# Nanobody design against a bacterial DUF503 protein

The target was a bacterial DUF503 domain-containing protein, possibly just one domain of it.

Target sequence: MTAVGLLTVDLQIPGSRSLKSKRKVVKSIVARLRQRFNVAVAEVDYLDKWQRCLIGVSAVSNDARHVDSQLRKALDSIEGMGLAVILDFEIEIL

The site spanned the target's strand from V85 to F89, a helix carrying R72 and E79, and nearby residues including Q12, P14 and G82.

Starting nanobody: QVQLQESGGGLVQPGGSLRLSCAASGSDISFMTVGWYRQPPGKQREWVATINKRGRTAYADSVKGRFAISRDNAKNTVYLQMNDLKPEDTAVYYCNAWEGADRSWGQGTQVTVSS

The predicted pose of the binder on its target:
């Protein structure tokens, strides 16, 4: 059975004073997640904000527990990068 | 696991103030990030404010300058000071605490702002 999950993470990027500086941080976060996990990743909201972004992360597998585990690890990885402050998140297994 | 109980809600006139409390038990809140959320009548729950374990705060645009989140780790409690309340602030307010992906919700407290 195909399992799909979505993690959304609302982030503050402290000290960013321009869209350019925010996008550099967002690109780094996105690239690191893609490198470490078999996931799709994108910035999905607050594209015009200097210090805010919403990141979407999705995973697919034949096992819902594996999808959930991957998304929880992705969230931990975002926290561990130290590049942004997590304001909120949600994990949904579809 | 942490258990959360909100208090301090009530009925208030526009322009008034309330202070909400989120009292935690069962775990030490000092290791956790805490957020306040609200669910207006007939609408989806929305994020209001966050305070992380180091004390950094952030606010939704709709409440910046009017609301202040704070933590008192010695009392295992987080507060939301709400000033200059508006009818649009009417909602059930929830606190939520997390460490990693493990999060717990309180039961909510009703805030009603009515002329």
């Amino acid at each position: 059975m195909t399992a799909v999950g979505l993690l959304t993470v609302d982030l503050q990027i402290p000290g960013s004073r321009s869209l350019k500086s925010k996008r550099k941080v967002v690109k780094s976060i996105v690239a690191r997640l893609r490198q470490r996990f078999n996931v799709a990743v994108a910035e999905v909201d607050y594209l015009d904000k200097w210090q805010r972004c919403l990141i979407g992360v999705s995973a697919v597998s034949n096992d819902a527990r594996h999808v959930d585990s991957q998304l929880r690890k992705a969230l931990d990885s975002i926290e561990g990068m130290g590049l942004a402050v997590i304001l909120d998140f949600e994990i949904e297994i579809l | 696991q942490v258990q959360l109980q909100e208090s301090g809600g009530g009925l208030v006139q526009p322009g008034g103030s309330l202070r909400l409390s989120c009292a935690a038990s069962g775990s030490d809140i000092s290791f956790m990030t805490v957020g306040w959320y609200r669910q207006p009548p007939g609408k989806q729950r929305e994020w209001v404010a966050t305070i992380n374990k180091r004390g950094r705060t952030a606010y939704a645009d709709s409440v910046k300058g009017r609301f202040a989140i704070s933590r008192d780790n010695a009392k295992n409690t987080v507060y939301l000071q709400m000033n200059d309340l508006k009818p649009e602030d009417t909602a059930v307010y929830y606190c939520n605490a997390w460490e990693g992906a493990d999060r717990s919700w309180g039961q909510g407290t009703q805030v009603t702002v009515s002329s």

Numbering is sequential along each chain, not by an antibody scheme. All structures and effects on binding were computed, and none was measured. Every substitution was in the nanobody, and each mutant was built on the incumbent, the best design so far.

## 1. A58I

A58I underperformed the starting design badly in silico. In CDR2, A58 had rested against target L87, but the mutant had no reliable pose, leaving the cause uncertain.

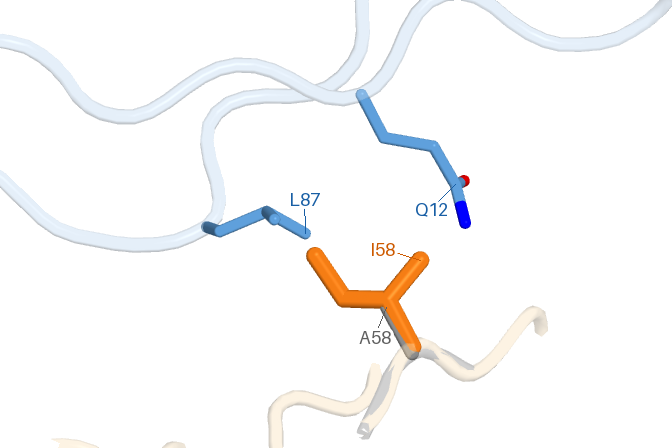
A58I near target Q12 and L87, overlaid on the earlier pose, with the old side chain gray, the new one orange and target residues blue. Here and below, any dashes link polar atoms that lie close in one sampled model; the text goes by what most predictions agree on, which may be fewer bonds.

## 2. N52S and R103A

N52S with R103A roughly tied the incumbent in silico and was not kept. CDR3's R103 had formed a salt bridge with target D88, hydrogen-bonded to the F89 backbone and packed against F89; alanine made no lasting contact. Position 52 in CDR2 went from grazing target V85 to grazing L87. The nanobody docked differently, which may have offset the losses.

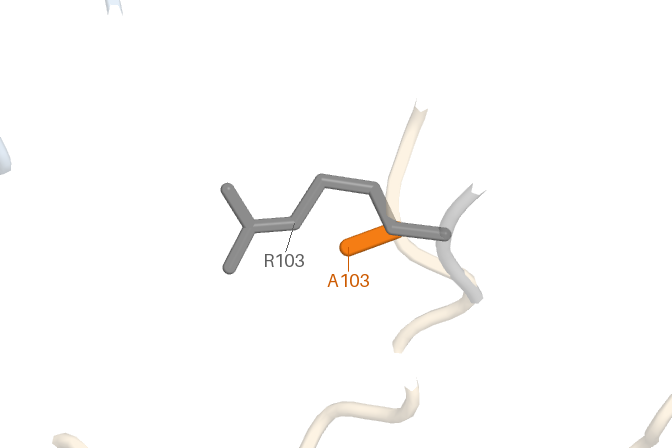
R103A, with the old binder overlaid on the new pose and no target residue close enough to draw.

## 3. T50V

T50V outperformed the incumbent in silico and replaced it. This CDR2 residue gave up its hydrogen bond to the target's L87 backbone but still packed against L87. Framework Y37 took over that backbone bond, releasing target D88. Valine resembles threonine in shape but has no hydroxyl, which probably suited the leucine beside it.

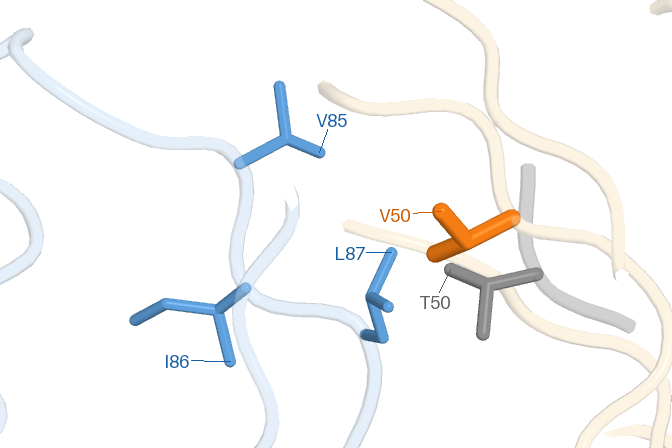
T50V beside target V85, I86 and L87.

## 4. R56Y and W98Y

Together, R56Y and W98Y underperformed in silico. In CDR2, Y56 added target P14 to arginine's contact with V85. In CDR3, Y98 stayed against target F89 but traded packing on I86 for a hydrogen bond to its backbone. That may have been a poor exchange, though neither substitution was isolated.

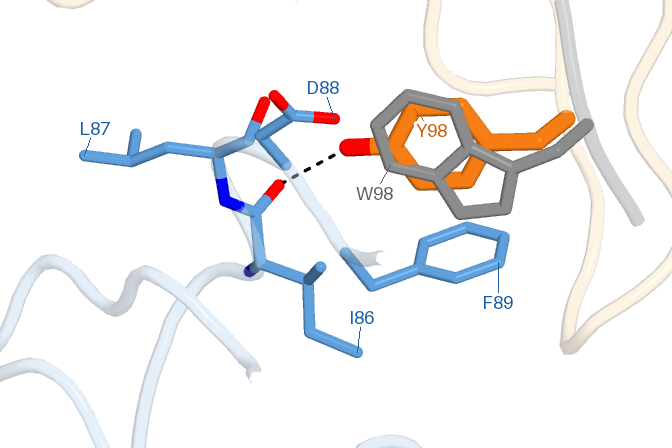
W98Y beside target I86, L87, D88 and F89.

## 5. T33Y, W98F and R103V

Combining T33Y, W98F and R103V gave a mutant that underperformed heavily in silico. CDR1's T33 had only brushed target I86, whereas Y33 lay against L87 and D88 and hydrogen-bonded to D88. The pose changed: position 98 left target I86 and F89 for Q12, R52 and L87, and V103 retained none of arginine's contacts.

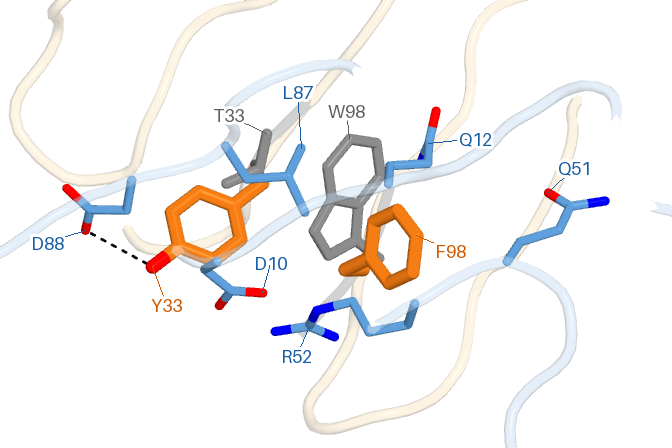
W98F and T33Y near target Q12, R52, L87 and D88, with the old binder overlaid on the new pose.

## 6. W98F

On its own, W98F also underperformed by a wide margin in silico. Like tryptophan, phenylalanine packed against target I86 and F89, and the nanobody's A101 gained contact with F89. Framework Y37 switched from the target's L87 backbone back to D88. These modest shifts did not readily explain so large a drop.

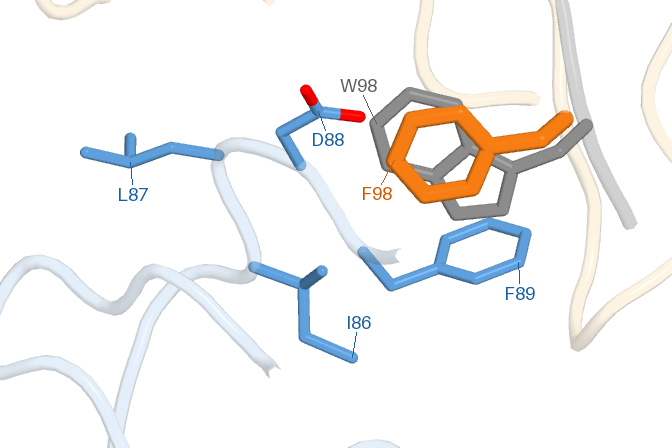
W98F beside target I86, L87, D88 and F89.

## 7. R56M and W98F

R56M with W98F outperformed the incumbent in silico, and both were carried forward. M56 reached target P14 as well as V85, F98 stayed on I86 and F89, and Y37 kept its bond to the L87 backbone. Only R56M separated this mutant from the previous one, so methionine made the difference in the presence of F98. Its flexible, uncharged chain plausibly fitted the nonpolar patch better than arginine.

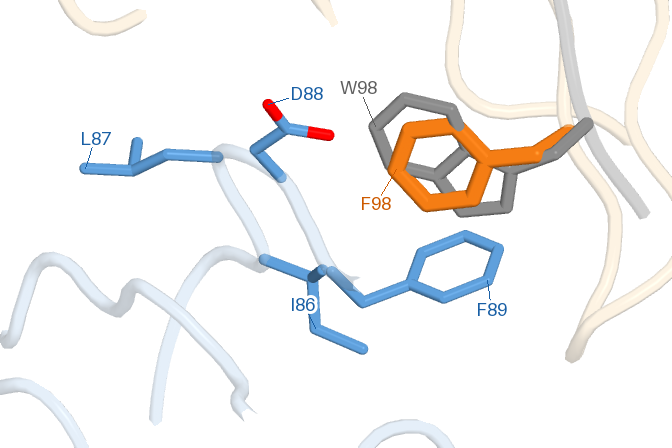
W98F beside target I86, L87, D88 and F89.

## 8. G100V

G100V underperformed sharply in silico. CDR3's glycine had skimmed target L75, D76 and F89, while valine packed against R72 and D76 and made a backbone hydrogen bond to R72. The added contacts did not account for the result; perhaps the loop needed glycine's flexibility.

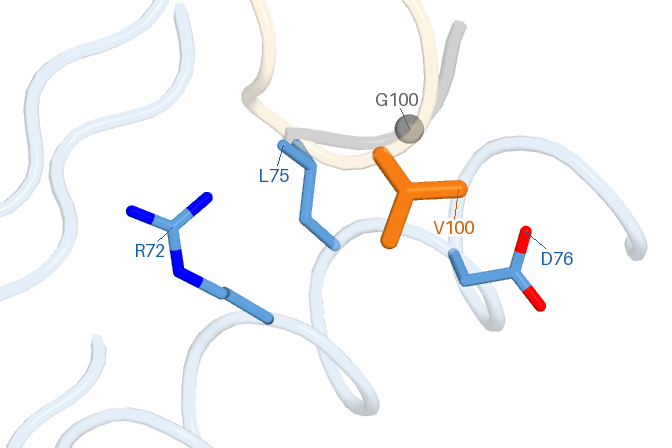
G100V beside target R72, L75 and D76.

## 9. F31R, R54H and T57L

The mutant carrying F31R, R54H and T57L outperformed the incumbent in silico and succeeded it. In CDR2, H54 replaced arginine's salt bridge to target E79 with a bond to the E79 backbone and packing against G82. L57 lightly touched target Q12, P14 and V85, where threonine had grazed only Q12. Position 31 in CDR1 made no steady contact either way. Nanobody V50 also gained target V85, and K53 gained E79. A closer CDR2 fit may have helped, but no single substitution could be credited.

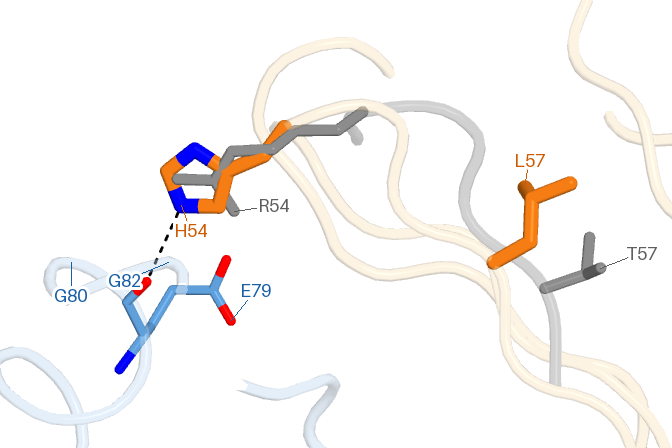
R54H and T57L, with target E79, G80 and G82.

## 10. V50T and M56I

V50T plus M56I underperformed in silico. T50 kept target V85 but lost L87, and I56 held only V85 out of methionine's P14, G82, A84 and V85. Nanobody H54 and D102 also lost their bonds to target E79 and R72, respectively. A shorter reach at 56 and renewed polarity at 50 could both have contributed.

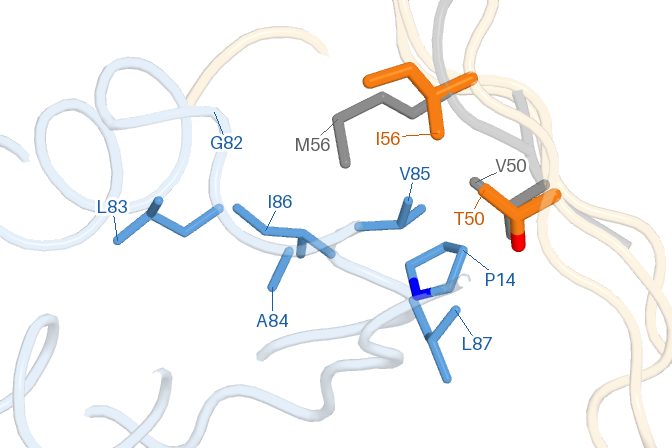
M56I and V50T beside target P14, G82, A84, V85 and L87.

## 11. L57H, A58Y and R103I

L57H, A58Y and R103I together performed about level with the incumbent in silico and were set aside. In a changed pose, H57 lost leucine's light contacts, and I103 merely brushed target R52 instead of holding D88 and F89. Where A58 had touched target Q12 and V85, Y58 packed against V85 and I86 and hydrogen-bonded to E79, possibly compensating.

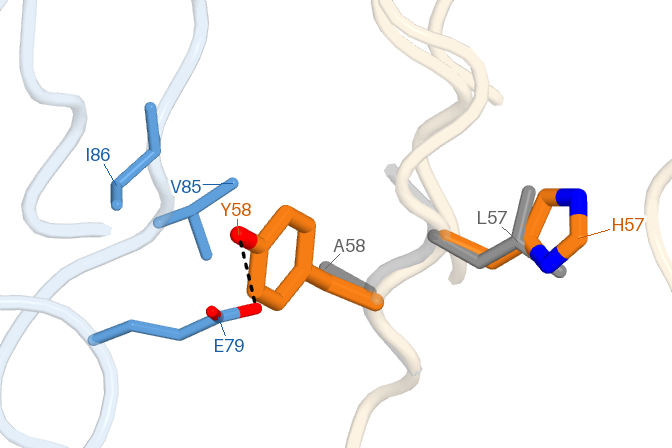
A58Y and L57H, with target E79, V85 and I86 and the old binder overlaid on the new pose.

## 12. N52S

N52S alone made no clear difference in silico, so asparagine stayed. It had grazed target E79, A84 and V85, whereas serine packed against V85. Nanobody G100 gained a backbone bond to target E79, but packing was lost elsewhere, including M56 on target G82. The changes apparently balanced out.

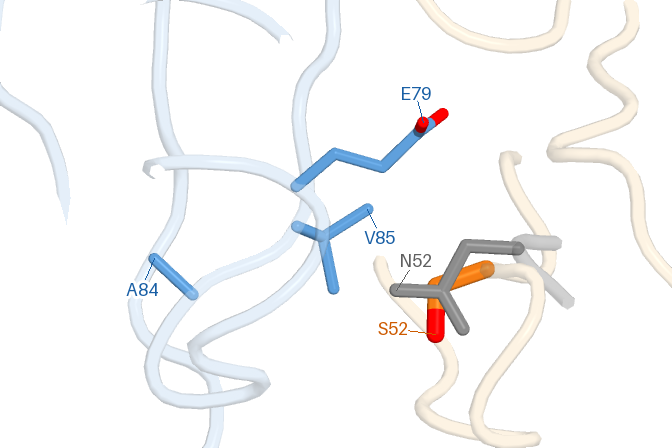
N52S beside target E79, A84 and V85.

## 13. K53I

With K53I, the mutant outperformed the incumbent in silico and took its place. Both side chains packed against target E79 from CDR2, and lysine had formed no salt bridge there. Nanobody T33 now hydrogen-bonded to E79, and H54 gained target G80. The more rigid isoleucine may have settled the loop against the helix.

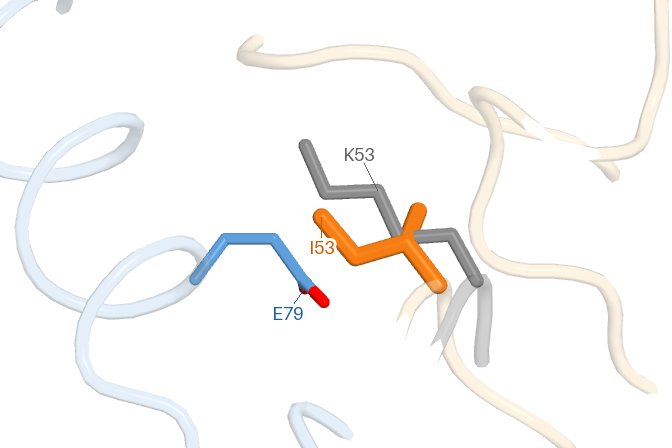
K53I beside target E79.

## 14. M56V and F98D

M56V with F98D underperformed severely in silico. It shortened the side chain covering target P14, G82, A84 and V85, and put a charge in place of the ring on I86 and F89. Either could have weakened nonpolar packing, but no dependable pose emerged to show this.

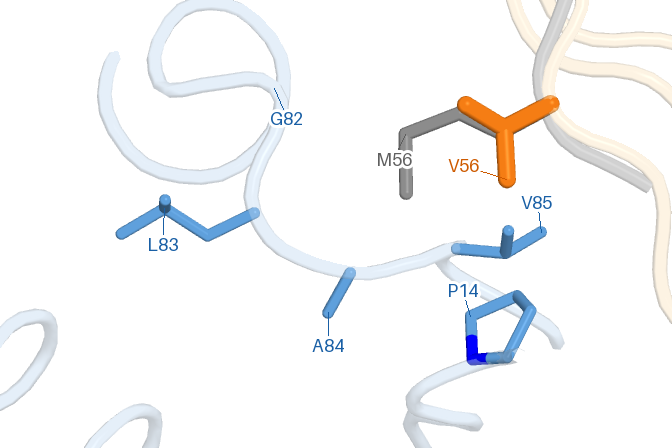
M56V near target P14, G82, A84 and V85, overlaid on the earlier pose.

## 15. I53T, M56Y and F98Y

In silico, I53T, M56Y and F98Y together underperformed by a long way. T53 lost target E79, as did the hydrogen bonds from nanobody T33 and H54. Y56 kept target P14 and V85 and bonded to Q12, but left G82 and A84. Y98 retained its packing and added a bond to the target's I86 backbone. The new bonds seemingly could not make up for the looser hold around E79.

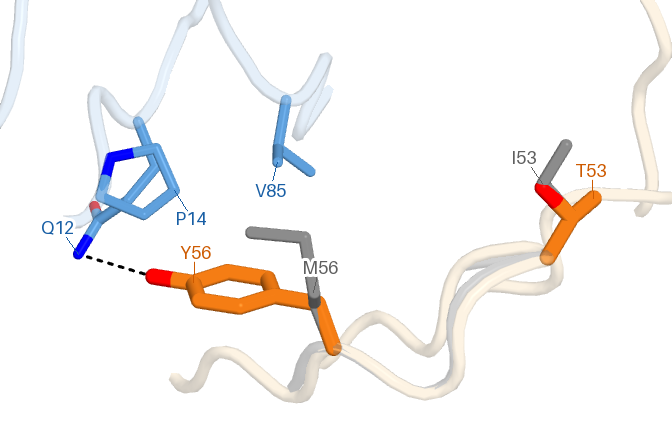
M56Y and I53T, with target Q12, P14 and V85 and the old binder overlaid on the new pose.

## 16. L57A, Y59D and F98D

The combination of L57A, Y59D and F98D underperformed greatly in silico. A57 grazed only target P14, D59 lost the backbone bond that CDR2's Y59 had made to target Q12, and D98 kept F89 but lost I86. Nanobody R103 also lost its bond to the F89 backbone. Lost packing and added negative charge near an acidic surface were both plausible causes.

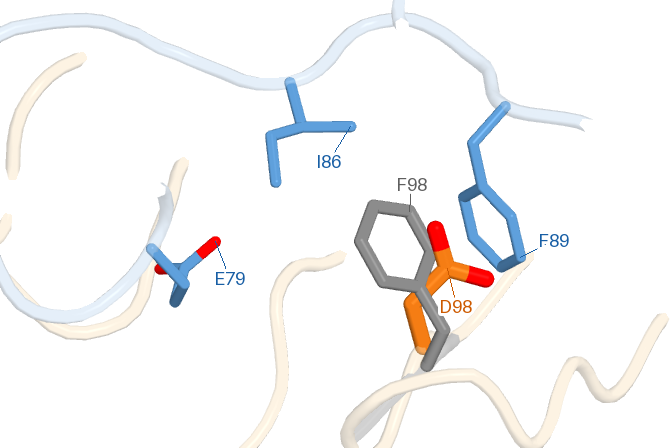
F98D beside target E79, I86 and F89.

## What the target wanted

The best design was mutant 13, carrying F31R, T50V, K53I, R54H, R56M, T57L and W98F. It far outperformed the starting nanobody in silico, and its interface was predicted with confidence.

Final nanobody: QVQLQESGGGLVQPGGSLRLSCAASGSDISRMTVGWYRQPPGKQREWVAVINIHGMLAYADSVKGRFAISRDNAKNTVYLQMNDLKPEDTAVYYCNAFEGADRSWGQGTQVTVSS

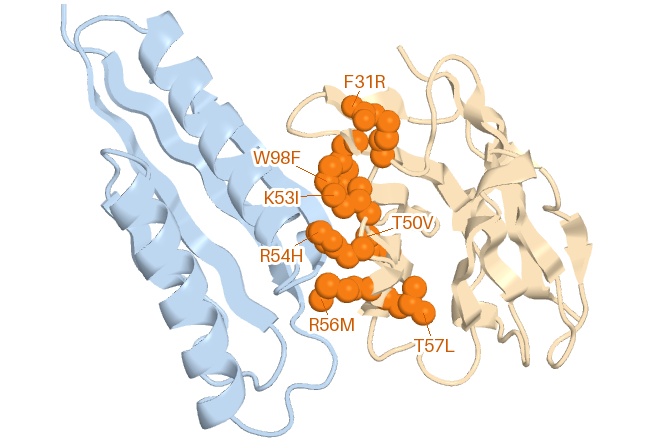
The final complex, with the target pale blue, the nanobody pale orange and substituted side chains as orange spheres.

The predictions favored nonpolar coverage of the target's strand and adjoining loops: valine at nanobody position 50 for V85 and L87, a long, flexible methionine at 56 for P14, G82, A84 and V85, and an aromatic ring at 98 for I86 and F89. Phenylalanine served there only alongside M56.

Around target E79, they favored packing from I53 and hydrogen bonds from T33 and H54, although histidine's benefit was never isolated. Nanobody Y37 bonded to the target's L87 backbone, while D102 and R103 paired with target R72 and D88. Every mutant lacking R103 changed pose, though two still tied the incumbent.

The predictions argued against isoleucine at 58 and valine at 100. Branched or aromatic residues at 56, and tyrosine or aspartate at 98, also fared poorly, though only tested in combinations. Extra contacts alone did not guarantee better predicted binding.